Designing a minibinder for an EthD domain-containing protein

How can a small protein hold on to a helical surface where a few hydrophobic side chains lie among charged and polar ones? That was the problem posed by our target, an EthD domain-containing protein from Pseudomonadota. All structures and outcomes here were computed, and none was tested by experiment.

The target sequence: MKHLCVVLTEPTQGKAAEFDSYYENVHLDEVLATTGWESAQRFVLTDQNGQKYPLPYLALYEIEAPAPSVVIRKMNDTRAKRPQSESLNRRPAAVWVFSATGPKHRRKADPG

The starting binder, 79 residues long: MTQEEGKKLIKEALANAAKYGDDEAKQQIFLNRAARYRKAFFGKPDDYDPDEAIVKQIKELNKAEDAELKKIEKKQKKR

This is the structural model for those sequences.
Amino acid sequence: MKHLCVVLTEPTQGKAAEFDSYYENVHLDEVLATTGWESAQRFVLTDQNGQKYPLPYLALYEIEAPAPSVVIRKMNDTRAKRPQSESLNRRPAAVWVFSATGPKHRRKADPG
Amino acid sequence: MTQEEGKKLIKEALANAAKYGDDEAKQQIFLNRAARYRKAFFGKPDDYDPDEAIVKQIKELNKAEDAELKKIEKKQKKR
Repeated sequence: MKHLCVVLTEPTQGKAAEFDSYYENVHLDEVLATTGWESAQRFVLTDQNGQKYPLPYLALYEIEAPAPSVVIRKMNDTRAKRPQSESLNRRPAAVWVFSATGPKHRRKADPG
Repeated sequence: MTQEEGKKLIKEALANAAKYGDDEAKQQIFLNRAARYRKAFFGKPDDYDPDEAIVKQIKELNKAEDAELKKIEKKQKKR
């Protein structure tokens, strides 16, 4: 069963460059190594339509697990293995888990 | 040793930690190695270059960890 872990974050005031480097060069790989999750990618909020998103940075993890409760438990059980960074403002940070309800849809390539 | 070399070393250590995800003893060695590199290089100016004594100390600790890995592998073969 496929899941997405959605993490919204912001840097500590004055530490945006350190936050960017930490997250890209250290943190994504620490999460993958300690959880065994499949993949990770960072995104930044560049535009929005509708409700305002609360934070400017997204880390998206792709996960294969038998149930969503396994995902949250694994994240929590491994948290102590990951050193914290002062460049990440933890107060507003939020985590959600979404589970797939159907197969991935893709646009068909045009025939050549 | 530059900040870019430090980032590469961190990435390599974490890749090994991921490789040994089911072997807590080996994984912890590589997580510790990544943390050591992070303390030495991360959050420093781009032109930061730690002195020879720090680099030598890192190499000595890595060597001790490599010996510990060999000990762990011997124990696993005896079982």

The binder's first helix lay against target Asn25, Val26, Asp29, Glu30 and Ala33, while its second reached target Tyr22, Thr34 and Lys81. Throughout, changed residues belong to the binder, and the partners they touch belong to the target.

1. The first candidate was A17L+A18L+F42L. Both alanines sat by Ala33 in helix 1, and loop residue Phe42 rested on Ser21, Tyr22 and Val26. It was predicted to be an inferior binder to the start. No reliable pose emerged, so we could not tell which leucine was responsible.

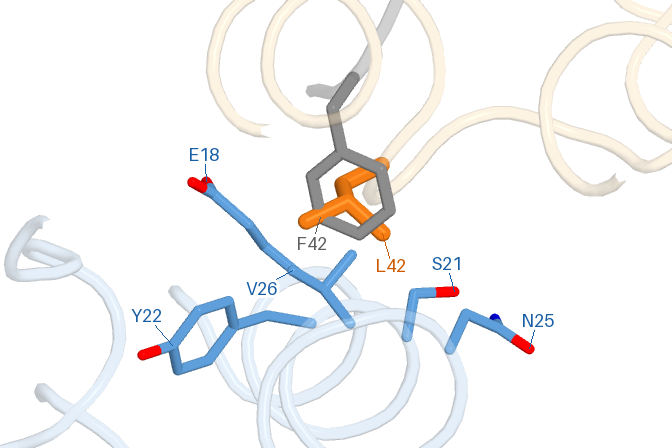
F42L near target Ser21, Tyr22 and Val26, with the old side chain gray, the new one orange and target residues blue. Dashes in these pictures mark polar contacts in a single prediction; the text counts only contacts that most of the models share.

2. Next came I10V+A17I+A18L+L31T. Ile10 had touched Val26, the alanines Ala33, and Leu31, in helix 2, Thr34 and Lys81. This variant was predicted to lose affinity. Its placement was uncertain; shrinking Ile10 and Leu31 may have sacrificed hydrophobic contact.

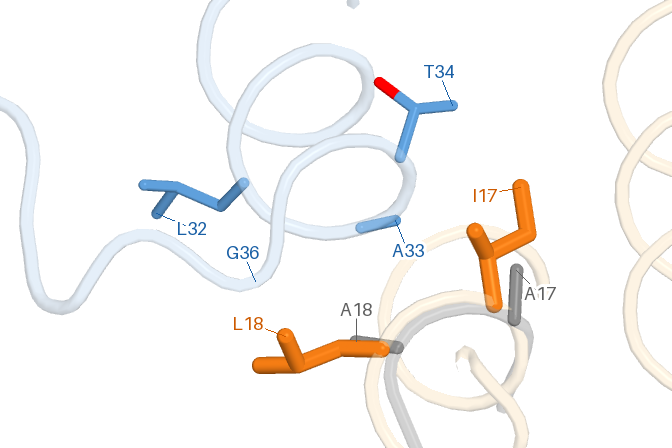
A18L and A17I near target Ala33 and Thr34, laid onto the earlier design's pose.

3. In F42P+P45G+E68L, only Phe42 had steady partners: Ser21, Tyr22 and Val26. The modelled grip loosened, and no dependable complex formed. Moving a proline within the loop could have disturbed its backbone.

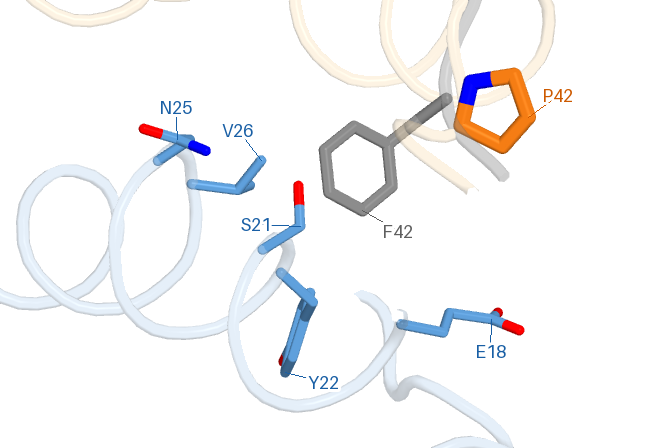
F42P beside target Ser21, Tyr22 and Val26.

4. K7V+G21I+R38Y replaced Lys7, which lay on Asn25; Gly21, a loop residue without steady contacts; and Arg38 of helix 2, which touched Tyr22 and hydrogen-bonded to the Gln84 backbone. The predicted interaction was reinforced, making this the running best. Val7 kept Asn25, Ile21 grazed Ala33 through Gly36, and Tyr38 lay against Tyr22 and Val26 while hydrogen-bonding to Ser85. A ring with a hydroxyl plausibly suited that partly polar patch, although the credit was shared.

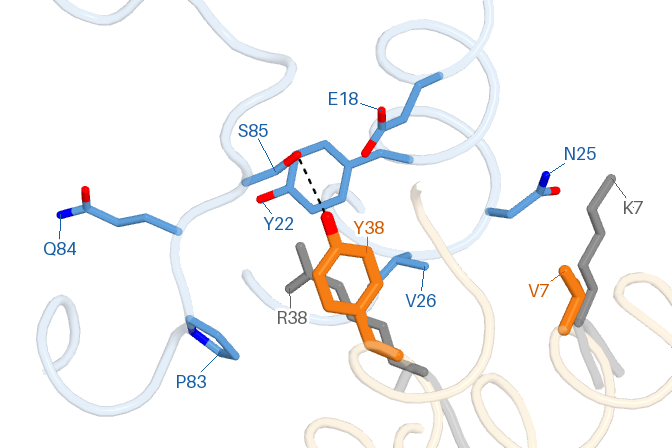
R38Y and K7V with target Tyr22, Asn25, Val26 and Ser85.

5. K11N+A17F+L31E+Y38F altered Lys11, now on Asn25 and salt-bridged to Asp29; Ala17, brushing Ala33; Leu31, on Thr34 and Lys81; and the new Tyr38. In the prediction, it badly underperformed the running best and found no convincing pose. Losing a positive charge and a hydroxyl while adding an acid may have suited this acidic site poorly.

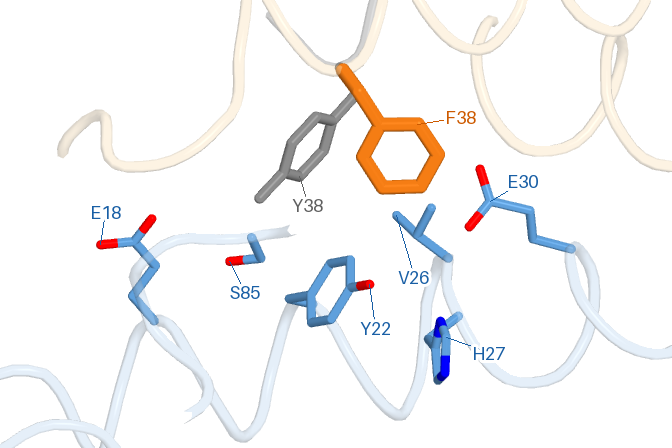
Y38F near target Tyr22, Val26 and Ser85, laid onto the earlier design's pose.

6. K11Q+L14I+A17V+G43K changed Lys11 by Asp29, Leu14 on Asp29 and Glu30, Ala17 by Ala33, and Gly43 by Glu18. The model judged it a roughly equivalent binder, and it was set aside. Gln11 gave up the salt bridge, Ile14 kept its partners, Val17 settled onto Ala33, and Lys43 only skimmed Glu18. Binder Gln27 lost its bond to Ala33, and Leu31 left Thr34. Gains and losses perhaps cancelled.

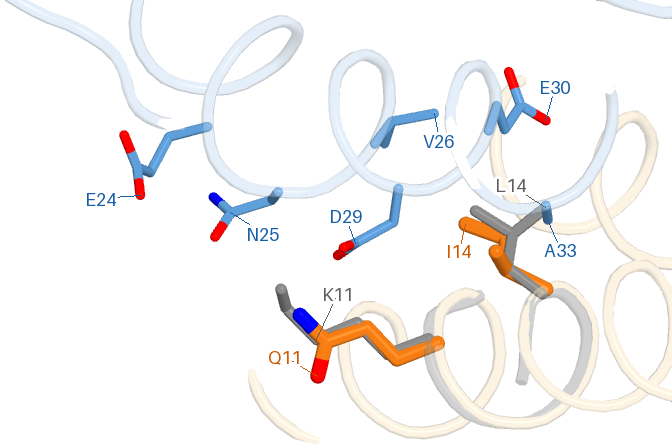
L14I and K11Q facing target Asn25, Asp29 and Glu30.

7. K11R+F42I exchanged the lysine paired with Asp29 and the phenylalanine on Tyr22 and Val26. The variant was expected to keep about the affinity of the running best, which stayed. Arg11 hydrogen-bonded to Asn25, Ile42 touched Ser21 and Tyr22, and binder Leu14 reached Val26. Apparently neither the salt bridge nor that ring was indispensable.

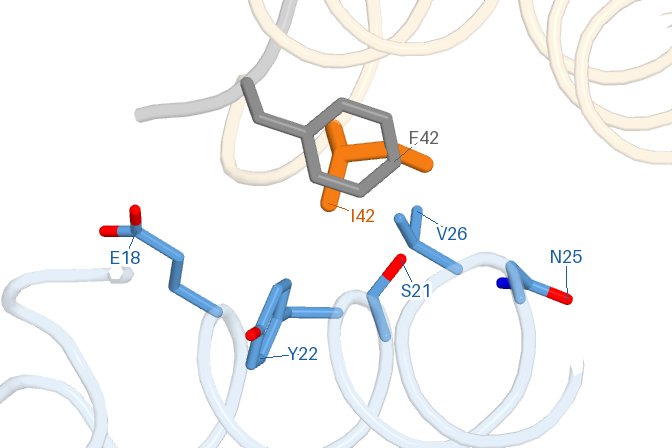
F42I beside target Ser21, Tyr22 and Val26.

8. V7I+I10V+K11F concerned helix 1, where Val7 touched Asn25, Ile10 touched Val26, and Lys11 met Asn25 and Asp29. The computed grip loosened sharply, with no trustworthy pose. Unlike glutamine or arginine, phenylalanine at 11 offered no hydrogen bonds to those polar partners, which may have contributed.

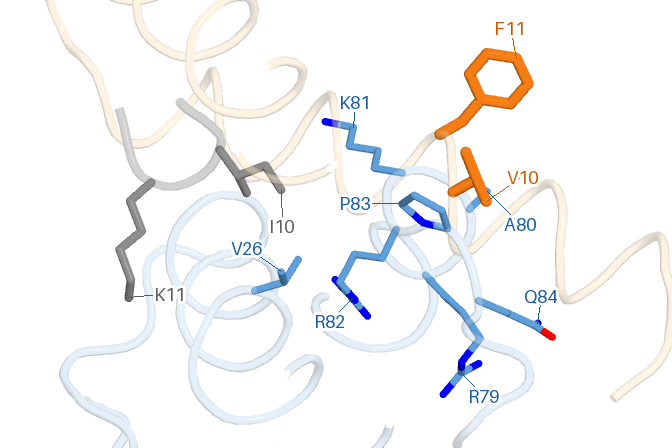
K11F and I10V with target Val26 and Arg79 through Gln84, laid onto the earlier design's pose.

9. L31M+F42K replaced the leucine on Thr34 and Lys81 and the phenylalanine on Tyr22 and Val26. The modelled interaction was strengthened, and both changes were carried forward. Met31 spanned Glu30, Thr34 and Arg82, Lys42 just reached Glu18, and binder Leu14 picked up Val26. Flexible methionine may have fitted better, while lysine brought positive charge toward an acid.

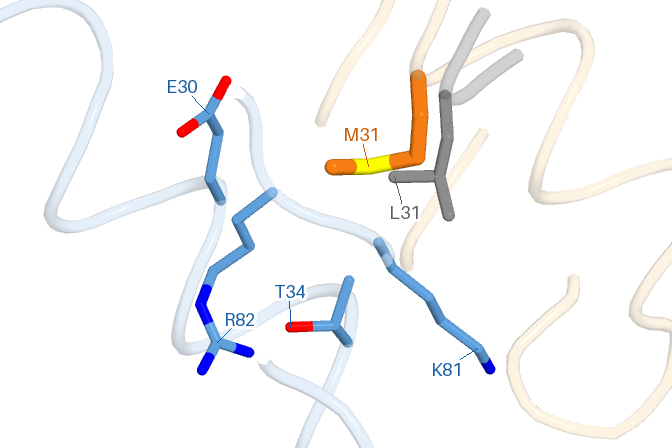
L31M among target Glu30, Thr34, Lys81 and Arg82.

10. I10L+M31W+Y38W changed Ile10 on Val26, Met31 on Glu30, Thr34 and Arg82, and Tyr38 on Tyr22 and Val26. It was predicted to fall far short of the running best. The pose was unresolved; two bulky tryptophans on one helix may have crowded the interface.

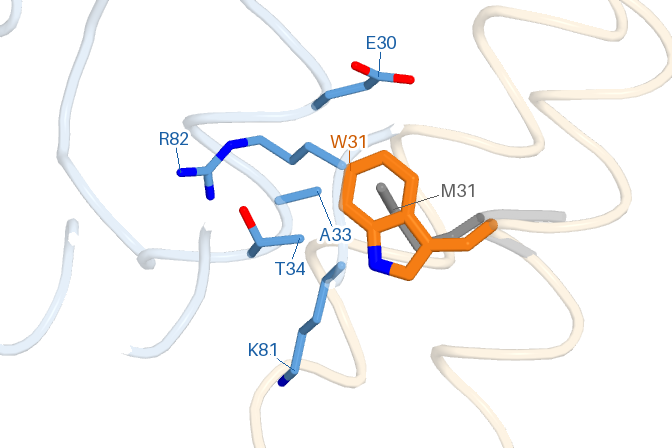
M31W near target Glu30, Thr34 and Arg82, laid onto the earlier design's pose.

11. V7K+L14F+A18Y+Q57A involved Val7 on Asn25, Leu14 on Val26, Asp29 and Glu30, Ala18 on Ala33, and Gln57, without steady contact in helix 3. It was computed to be a superior binder and became the running best. Phe14 added Ala33, Tyr18 extended to Gly36, and Lys7 only brushed Asn25. Binder Ile21 gained Thr34 and Tyr38 gained Ser21, though Ile10 left Val26 and Met31 left Arg82. The small target residues Ala33 and Gly36 probably left room for rings.

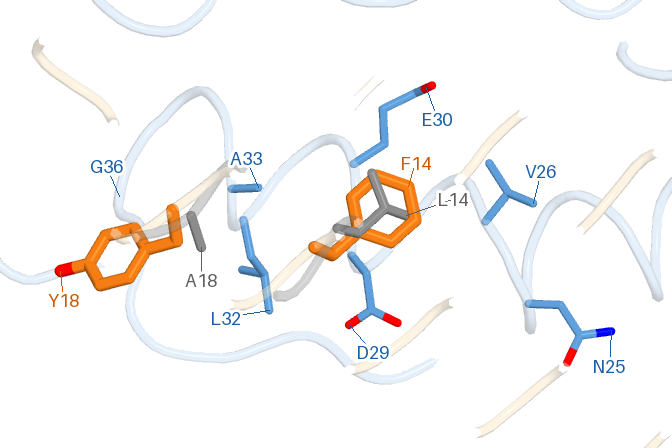
L14F and A18Y along target Val26, Asp29, Glu30, Ala33 and Gly36.

12. In Q27L+I54F, Gln27 of helix 2 had hydrogen-bonded to Lys81 and the Ala33 backbone, while Ile54 had no steady partner. Predicted affinity dropped steeply. Leu27 merely leaned on Ala33, and Phe54 stayed clear of the target. Binder Tyr18 shifted from Gly36 toward Asp29 and Leu32, Phe14 lost Ala33, and Ile21 lost Thr34. The missing hydrogen bonds were the likeliest cause, though Phe54 could have affected the fold.

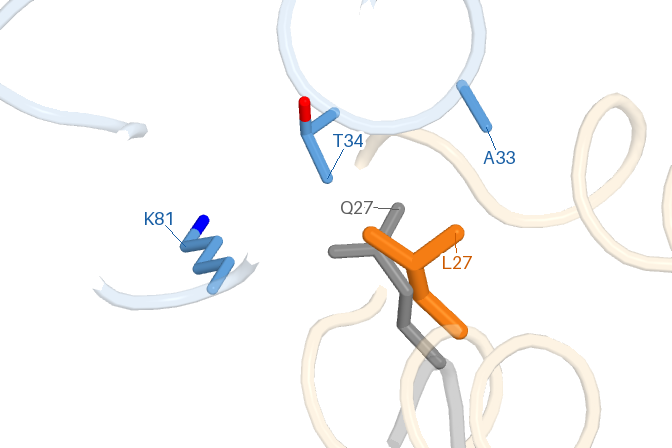
Q27L beside target Ala33, Thr34 and Lys81.

13. F14K+Q27H+Y38I replaced Phe14 on the stretch from Val26 to Ala33, Gln27 with its hydrogen bonds, and Tyr38, now touching Ser21, Tyr22, Asn25 and Val26. The modelled grip slackened greatly, leaving no credible pose. Removing both rings probably cost much packing, and histidine may not have reproduced glutamine's bonds.

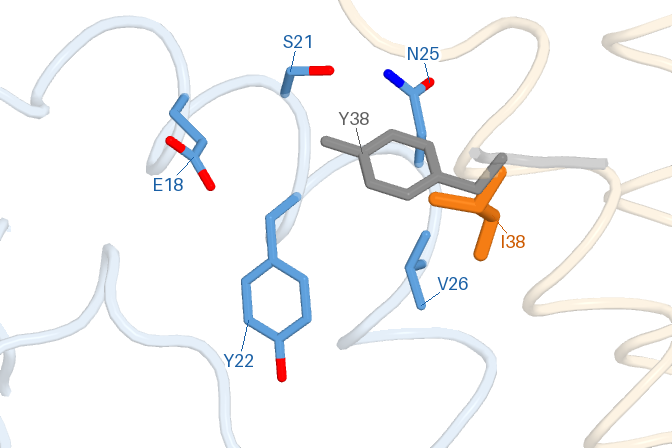
Y38I near target Ser21, Tyr22, Asn25 and Val26, laid onto the earlier design's pose.

14. K11E+F14Y+Y18F+K42R altered Lys11 and Lys42, then salt-bridged to Asp29 and Glu18, along with Phe14 by Val26 and Tyr18 on Ala33 and Gly36. The predicted interaction was severely undermined, and the binder could not be placed reliably. Repulsion between Glu11 and target Asp29 was a plausible cause, but it was not isolated.

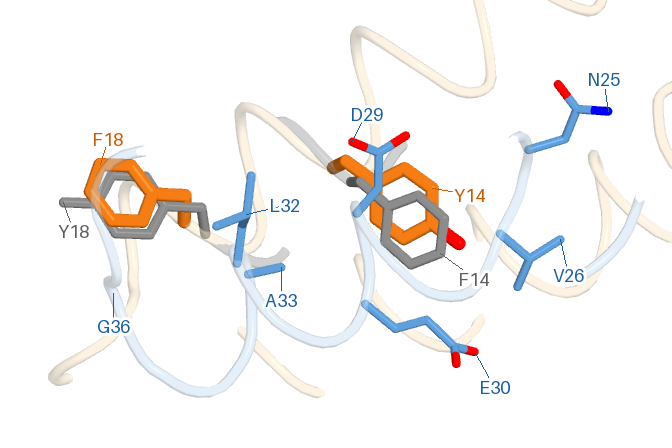
F14Y and Y18F near target Val26, Asp29, Ala33 and Gly36.

15. G6M+E24D+A35R+D51P changed residues with no steady target contact, Glu24 and Ala35 lying in helix 2. In the model, it outperformed the running best and replaced it. Asp24 formed a salt bridge with Lys81. Arg35 formed one with Glu30, hydrogen-bonded to the Lys81 backbone and lay on Pro83. Binder Phe41 gained Asn25, while Phe14 lost Ala33. Complementary charges offered the simplest explanation, since Met6 and Pro51 made no steady contact.

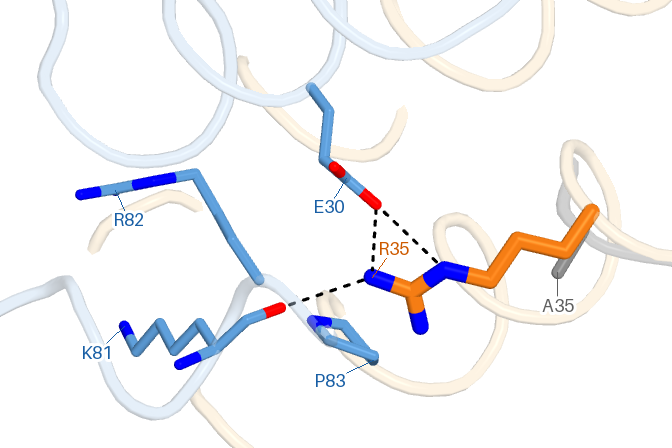
A35R with target Glu30, Lys81 and Pro83.

16. I21V+D24E+Y38L changed Ile21 on Thr34 and Thr35, Asp24 paired with Lys81, and Tyr38, hydrogen-bonded to Ser21 and the Tyr22 backbone. It was predicted to be a far inferior binder, with no settled pose. Leucine lacked tyrosine's ring and hydroxyl, which may have mattered, although every replacement of Tyr38 had come with other changes.

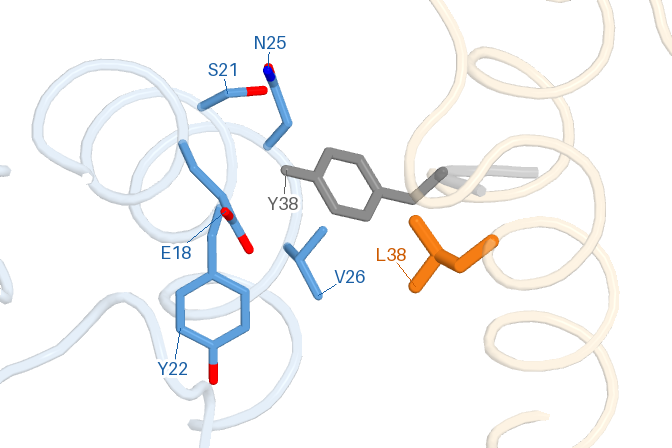
Y38L near target Ser21, Tyr22, Asn25 and Val26.

The best design overall was candidate 15, built on candidates 4, 9 and 11. It was predicted to bind far better than the start, with a confidently modelled interface.

Its sequence: MTQEEMKKLIKEAFANAYKYIDDDAKQQIFMNRARRYYKAFKGKPDDYDPPEAIVKAIKELNKAEDAELKKIEKKQKKR

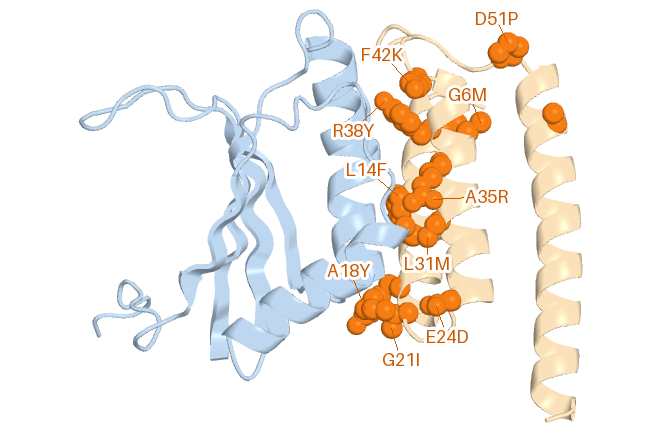
The final complex, with the target pale blue, the binder pale orange and side chains that differ from the start as orange spheres.

So what did this target want? The predictions favored aromatic side chains along its helical face: binder Phe14 over target Val26, Asp29 and Glu30, Tyr18 over Ala33 and Gly36, and Tyr38 packing and hydrogen-bonding around Ser21 and Tyr22. Around target Thr34 they favored nonpolar Ile21 and Met31, with Gln27 bonding to the Ala33 backbone and Lys81. They also favored matched charges, with binder Lys11, Arg35 and Lys42 facing target Asp29, Glu30 and Glu18, and binder Asp24 facing Lys81. Positions 7, 11 and 42 tolerated some variety.

The predictions argued against replacing Gln27 or Tyr38, placing acids at binder positions 11 or 31, and putting tryptophans at 31 and 38. Because the changes always came in groups, these preferences were inferred from combinations.